Q: The target is an HTH merR-type domain-containing protein from Pseudomonadota: MRISELAEKTGISPRMLRYYEQQGLIHPLRTQAGYRQYGDKEIWILQSIKMLQQAGLTLNVIRPLMSCITSQTVRFSPCPQVLAKLREEHVKITQTIAKLSQALGILETYLKEAEQFATNDEVVDAQSTFKAS

The starting nanobody, numbered sequentially: QVQLVESGGGLVQPGGSLRLSCAASGFPLSNYAMSWVRQAPGEGFEWVSSINPFGTTLDGDSAKGRFTTSRDDAKNTLYLQMSNLQPEDTGVYYCATSSLPFFPGVFSSWGQGTQVTVSS

Co-folded model of the target and the binder:
């Protein structure tokens, strides 16, 4: 298939697809006329990269892992490099969750106080002395 | 609990066809890379084919042109349609899932297998 069909199937713009090729993430074959020829292997690789990015891995992290990511050898565990990077990302996400949980707690306190002020905002005009007899 | 149960194997003559099924429970199989792997007696595992969450398939050299992998998300079932079977295709066929849903060659869970025997 050609680059426009690949872009449609993967949801990745042709500009990004050429960038991925420049970065060594895909290696399409060429026709005799020189056009790039993409197949199911390229779709699979791009979809895998997309899913890894959704898990928080950047392309700089993914690029050195490409041999592990594209391996078709039967294995019972990922290669150590992939496992190490997933562990690092897990730590980062866990730390971010802790920070966001703390921020949420602070915000909830501000909202509770602000809502109490909104319900308790009464004007004390009942103490006016204009009807003192 | 994760469970994979293969079925549909049997004895078939050379040139014949079989459809293998893999019923998954405990997880939605469409969220994972799912694979068919086979093993002849006394040999190592051979990757046959895979399908990823997007529905894209990859076939190993032995499967190209003869086997088709598909899935039915509503039934949570993976299929392998095999045609033009030869004695070399004899073995136990397993369905397997990856501990990482993006990697076709890494498996963490698999079933007990179903026997396929091709002989005259």
């Amino acid at each position: 298939m050609r680059i426009s069909e690949l872009a449609e199937k993967t949801g990745i713009s042709p500009r990004m697809l050429r960038y991925y090729e420049q970065q060594g993430l895909i290696h399409p074959l060429r026709t005799q006329a020189g056009y790039r020829q993409y197949g199911d292997k390229e779709i699979w690789i791009l979809q895998s990269i997309k899913m890894l990015q959704q898990a928080g891995l950047t392309l700089n992290v993914i690029r050195p892992l490409m041999s592990c990511i594209t391996s078709q050898t039967v294995r019972f565990s990922p290669c150590p490099q992939v496992l190490a990077k997933l562990r690092e990302e897990h730590v980062k996400i866990t730390q971010t969750i802790a920070k966001l949980s703390q921020a949420l707690g602070i915000l909830e306190t501000y909202l509770k106080e602000a809502e109490q002020f909104a319900t308790n905002d009464e004007v004390v005009d009942a103490q006016s002395t204009f009807k003192a007899s | 609990q994760v469970q994979l149960v293969e079925s549909g194997g049997g004895l078939v003559q050379p040139g014949g066809s079989l459809r293998l099924s893999c019923a998954a429970s405990g997880f939605p199989l469409s969220n994972y890379a799912m694979s068919w792997v086979r093993q002849a007696p006394g040999e190592g595992f051979e990757w046959v084919s895979s399908i990823n969450p997007f529905g894209t398939t990859l076939d190993g050299d032995s499967a190209k042109g003869r086997f088709t992998t598909s899935r039915d998300d509503a039934k949570n079932t993976l299929y392998l349609q095999m045609s033009n079977l030869q004695p070399e295709d004899t073995g136990v066929y397993y369905c397997a899932t990856s501990s990482l849903p993006f990697f076709p060659g890494v498996f963490s869970s698999w079933g007990q297998g179903t026997q396929v025997t091709v002989s005259s």

A: Every structure and outcome here is a computed prediction, not a laboratory measurement.

Q: What happens when the first trial changes the binder's CDR2, proline 53 to isoleucine and threonine 56 to leucine?

A: It ranks far worse, with no reliable pose. In the parent, Pro53 rests against target Met51, while Thr56 contacts target Ile43 and Trp44 and hydrogen-bonds to Gln47. Leucine lacks threonine's hydroxyl, and losing proline may loosen the loop.

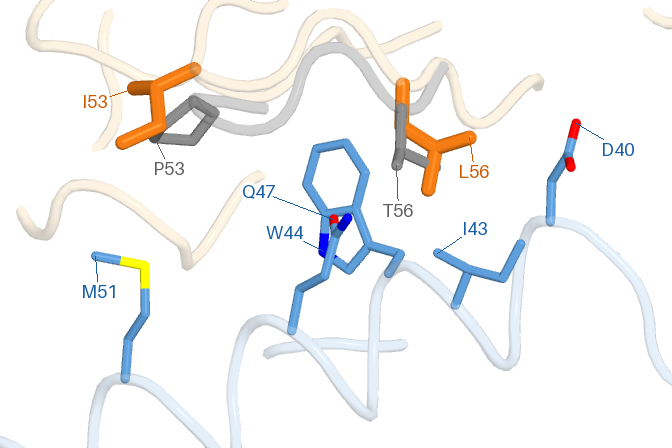
Proline 53 to isoleucine and threonine 56 to leucine near target Ile43, Trp44, Gln47 and Met51, with old side chains gray, new ones orange and target residues blue. Each close-up shows one of several predicted models, with close polar atoms joined by dashes; the text counts only contacts that most of the models share.

Q: And in CDR3, phenylalanine 103 to histidine with phenylalanine 107 to tyrosine?

A: The predicted effect is positive, and this becomes the parent. Phe103 lies against target Ile69 and Val82; histidine keeps Ile69 and hydrogen-bonds to the Cys68 backbone. Tyr107 preserves the contact with target Val74 and the backbone bond with Arg75. The new bond may explain the gain, though neither replacement is tested alone.

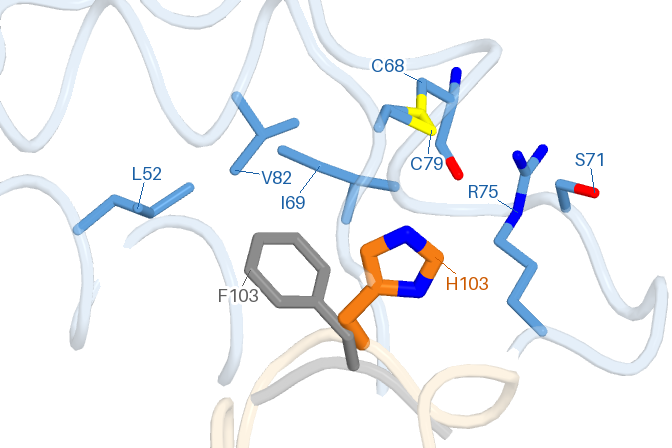
Phenylalanine 103 to histidine, beside target Cys68, Ile69 and Val82.

Q: What about leucine 58 to lysine in CDR2 and proline 104 to glycine in CDR3?

A: This ranks far below the parent and yields no dependable pose. Both original residues touch target Trp44, and Leu58 also meets target Lys41. Lysine could bring like charges together, while glycine removes nonpolar surface.

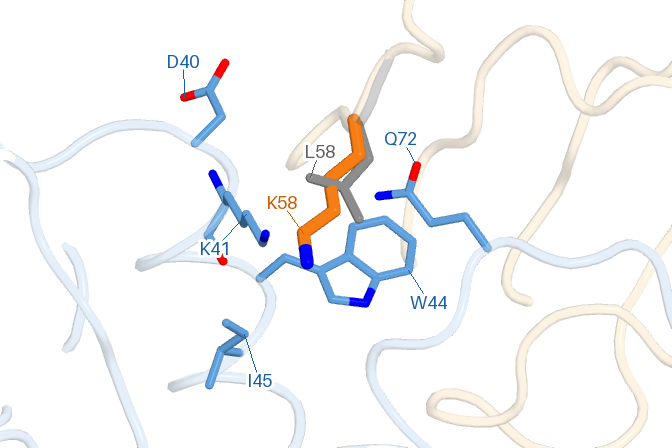
Leucine 58 to lysine, laid onto the parent's pose near target Asp40, Lys41 and Trp44.

Q: How does CDR3 take phenylalanine 102 to lysine with glycine 105 to methionine?

A: The variant is far inferior by the score, and its placement is uncertain. Phe102 nestles among target Ser48, Leu52, Ile69 and Val82, a mostly nonpolar patch unlikely to welcome a charge. Methionine may also crowd the spot where Gly105 bonds to target Arg75, backbone to backbone.

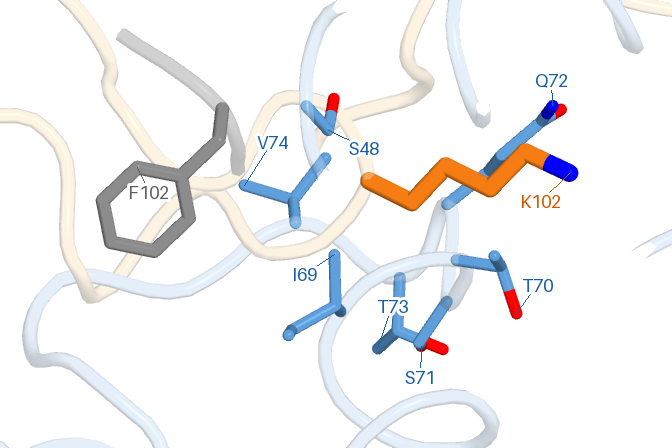
Phenylalanine 102 to lysine, laid onto the parent's pose with target Ser48, Ile69 and Thr70.

Q: Back in CDR2, what of asparagine 52 to isoleucine and threonine 57 to alanine?

A: The effect is strongly negative, leaving no trustworthy pose. Asn52 sits against target Trp44 and hydrogen-bonds to Gln47, which isoleucine's side chain cannot do. Thr57 only grazes target Asp40 and Trp44, so position 52 seems the likelier cause.

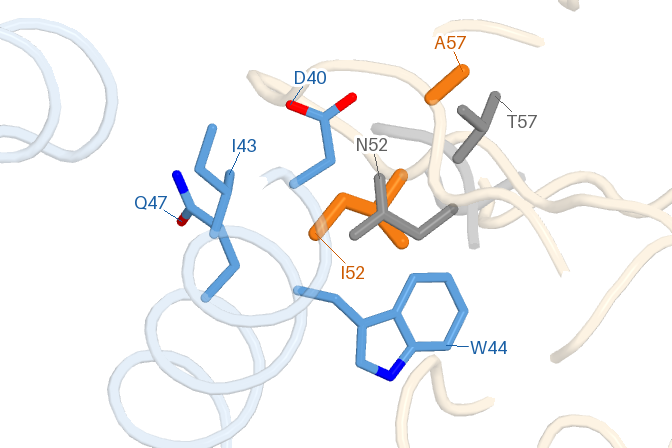
Asparagine 52 to isoleucine and threonine 57 to alanine, near target Asp40, Trp44 and Gln47.

Q: Suppose isoleucine 51 to tyrosine in CDR2 accompanies phenylalanine 102 to valine?

A: That ranks worse. Binder position 51 only brushes target Trp44 either way. Val102 keeps target Ser48 and Leu52, adds Met51 and shifts its backbone bond from Ser48 to Trp44, but loses Ile69 and Val82. Valine may be too short to span the patch.

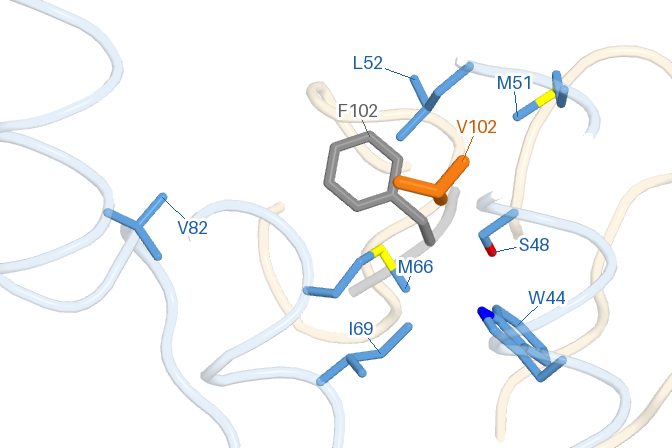
Phenylalanine 102 to valine, among target Ser48, Met51, Leu52, Ile69 and Val82.

Q: And asparagine 52 to tyrosine with phenylalanine 102 to leucine?

A: By the score it is far inferior, with no settled pose. Tyrosine is probably too long to reproduce Asn52's bond to target Gln47, and leucine offers the target's nonpolar patch less surface than phenylalanine.

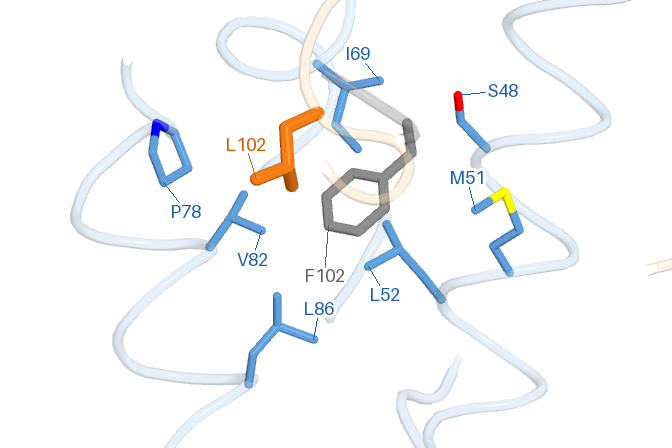
Phenylalanine 102 to leucine, near target Leu52, Ile69 and Val82.

Q: What comes of isoleucine 51 to aspartate with phenylalanine 102 to isoleucine?

A: The design ranks much worse. Ile102 touches target Ser48 and Met51 and bonds to Trp44 through its backbone, but loses Leu52, Ile69 and Val82. Asp51 hardly meets the target, although a charge at this usually inward-facing position could unsettle the nanobody.

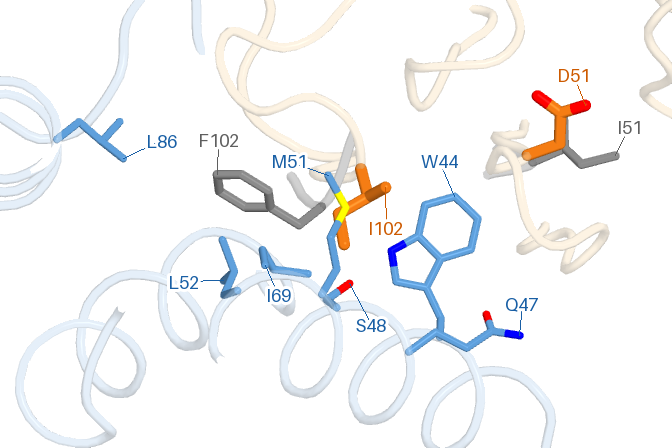
Isoleucine 51 to aspartate and phenylalanine 102 to isoleucine, with target Trp44, Ser48, Met51 and Leu52.

Q: How about asparagine 52 to isoleucine, now with proline 101 to valine in CDR3?

A: The predicted effect is heavily negative, and no convincing pose emerges. The binder again gives up the amide that bonds to target Gln47, along with a proline that rests on target Met51 and may stiffen CDR3.

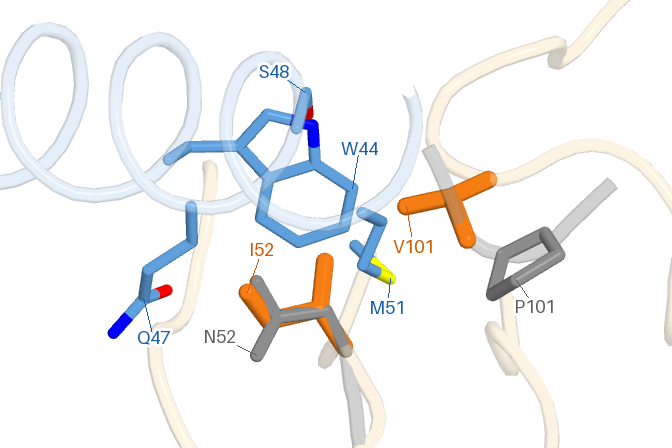
Asparagine 52 to isoleucine and proline 101 to valine, laid onto the parent's pose by target Gln47 and Met51.

Q: What do leucine 100 to glutamate and proline 101 to asparagine do in CDR3?

A: They rank far worse together, without a credible pose. Leu100 leans on target Pro78, and Pro101 on target Met51. Charged or polar groups probably suit these nonpolar partners poorly.

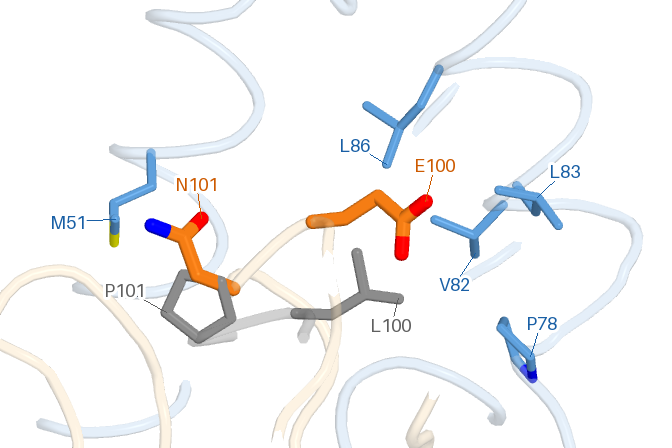
Leucine 100 to glutamate and proline 101 to asparagine, near target Met51, Pro78 and Leu86.

Q: In the same loop, what about serine 99 to glycine and valine 106 to alanine?

A: This is superior by the score and becomes the parent. Position 99 has no stable contact either way. Ala106 keeps target Arg75, Ser77 and Pro78 and adds Phe76. Binder Pro104 trades target Trp44 for Val82 and a backbone bond with Cys79. The smaller residues may let CDR3 settle differently.

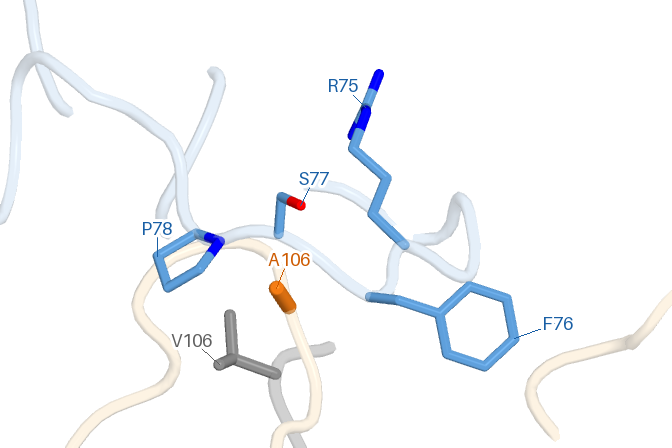
Valine 106 to alanine, against target Arg75, Phe76, Ser77 and Pro78.

Q: And proline 104 to phenylalanine with glycine 105 to asparagine?

A: The pair ranks better and is carried forward. Phe104 exchanges proline's contacts with target Cys79 and Val82 for Trp44 and Thr70. Gly105 only skims the target in the parent, whereas Asn105 touches target Ser71, hydrogen-bonds to the Cys68 and Ser71 backbones, and restores the backbone bond with Arg75. Aromatic packing and new hydrogen bonds may both contribute.

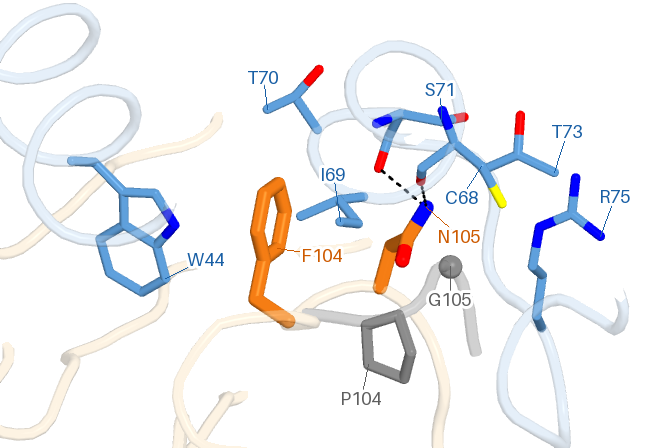
Proline 104 to phenylalanine and glycine 105 to asparagine, with the old binder laid onto the new pose near target Trp44, Cys68, Thr70 and Ser71.

Q: How does threonine 56 to tryptophan fare with tyrosine 107 to serine?

A: It is much inferior by the score, and the pose is unresolved. Tryptophan may be too bulky where Thr56 bonds to target Gln47, while serine removes the ring covering target Val74.

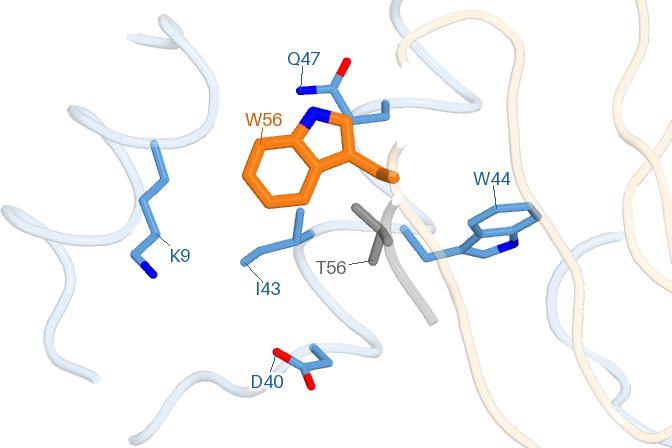
Threonine 56 to tryptophan, near target Ile43, Trp44 and Gln47.

Q: What about asparagine 52 to phenylalanine and tyrosine 107 to phenylalanine?

A: The effect is sharply negative, with no reliable placement. Phe107 already makes tyrosine's contacts in the starting design, so suspicion falls on losing Asn52's bond to target Gln47.

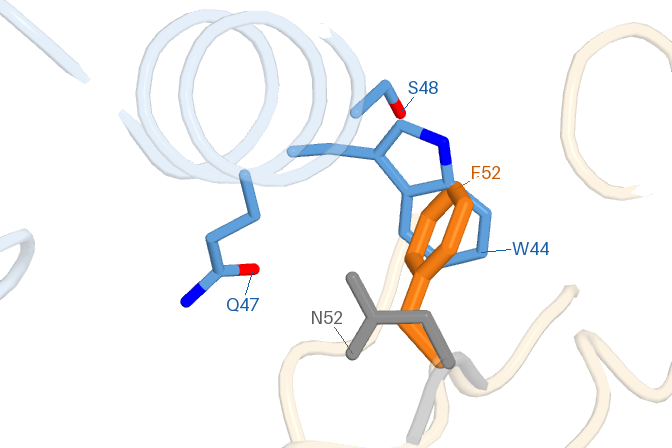
Asparagine 52 to phenylalanine, laid onto the parent's pose beside target Trp44 and Gln47.

Q: And proline 101 to phenylalanine with asparagine 105 to leucine?

A: It ranks far worse. Phe101 still meets target Met51, but Leu105 merely grazes Pro78, losing the bonds to Cys68, Ser71 and Arg75. Binder Phe102 also loses target Ile69 and Val82, suggesting a wider disturbance of CDR3.

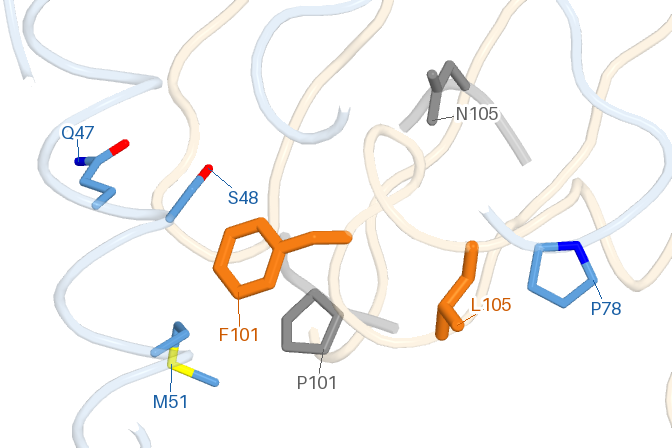
Proline 101 to phenylalanine and asparagine 105 to leucine, with the old binder laid onto the new pose near target Met51 and Pro78.

Q: Which design is best overall?

A: The one carrying Gly99, His103, Phe104, Asn105, Ala106 and Tyr107, all in CDR3. It ranks far better than the start, with a confidently predicted interface.

Its sequence is: QVQLVESGGGLVQPGGSLRLSCAASGFPLSNYAMSWVRQAPGEGFEWVSSINPFGTTLDGDSAKGRFTTSRDDAKNTLYLQMSNLQPEDTGVYYCATSGLPFHFNAYSSWGQGTQVTVSS

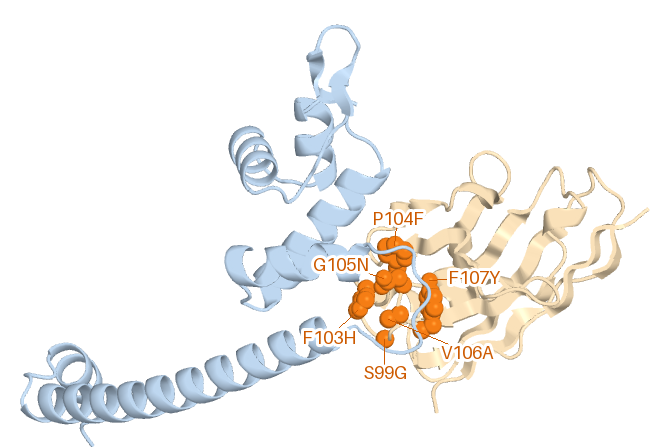
The final complex, target pale blue and binder pale orange, with side chains that differ from the start as orange spheres.

Q: What does this target want from a binder?

A: Because the replacements come in pairs, individual preferences are inferences. Along the target's Trp44 helix, the predictions favor compact, polar Asn52 and Thr56 bonding to Gln47, with nonpolar Leu58 and aromatic Phe104 against Trp44. They favor Phe102 spanning target Leu52, Ile69 and Val82, preceded by nonpolar Leu100 and Pro101.

Around the target's loop, they favor His103 and Asn105 for hydrogen bonds to exposed backbone, small Ala106, and a ring at 107 over Val74. Binder framework residues Phe45 and Trp110 also cover target Val74 and Phe76.

They disfavor large or nonpolar replacements at binder positions 52 and 56, charges at 58, 100 and 102, smaller aliphatic residues at 102, loss of Pro101, and leucine or methionine at 105.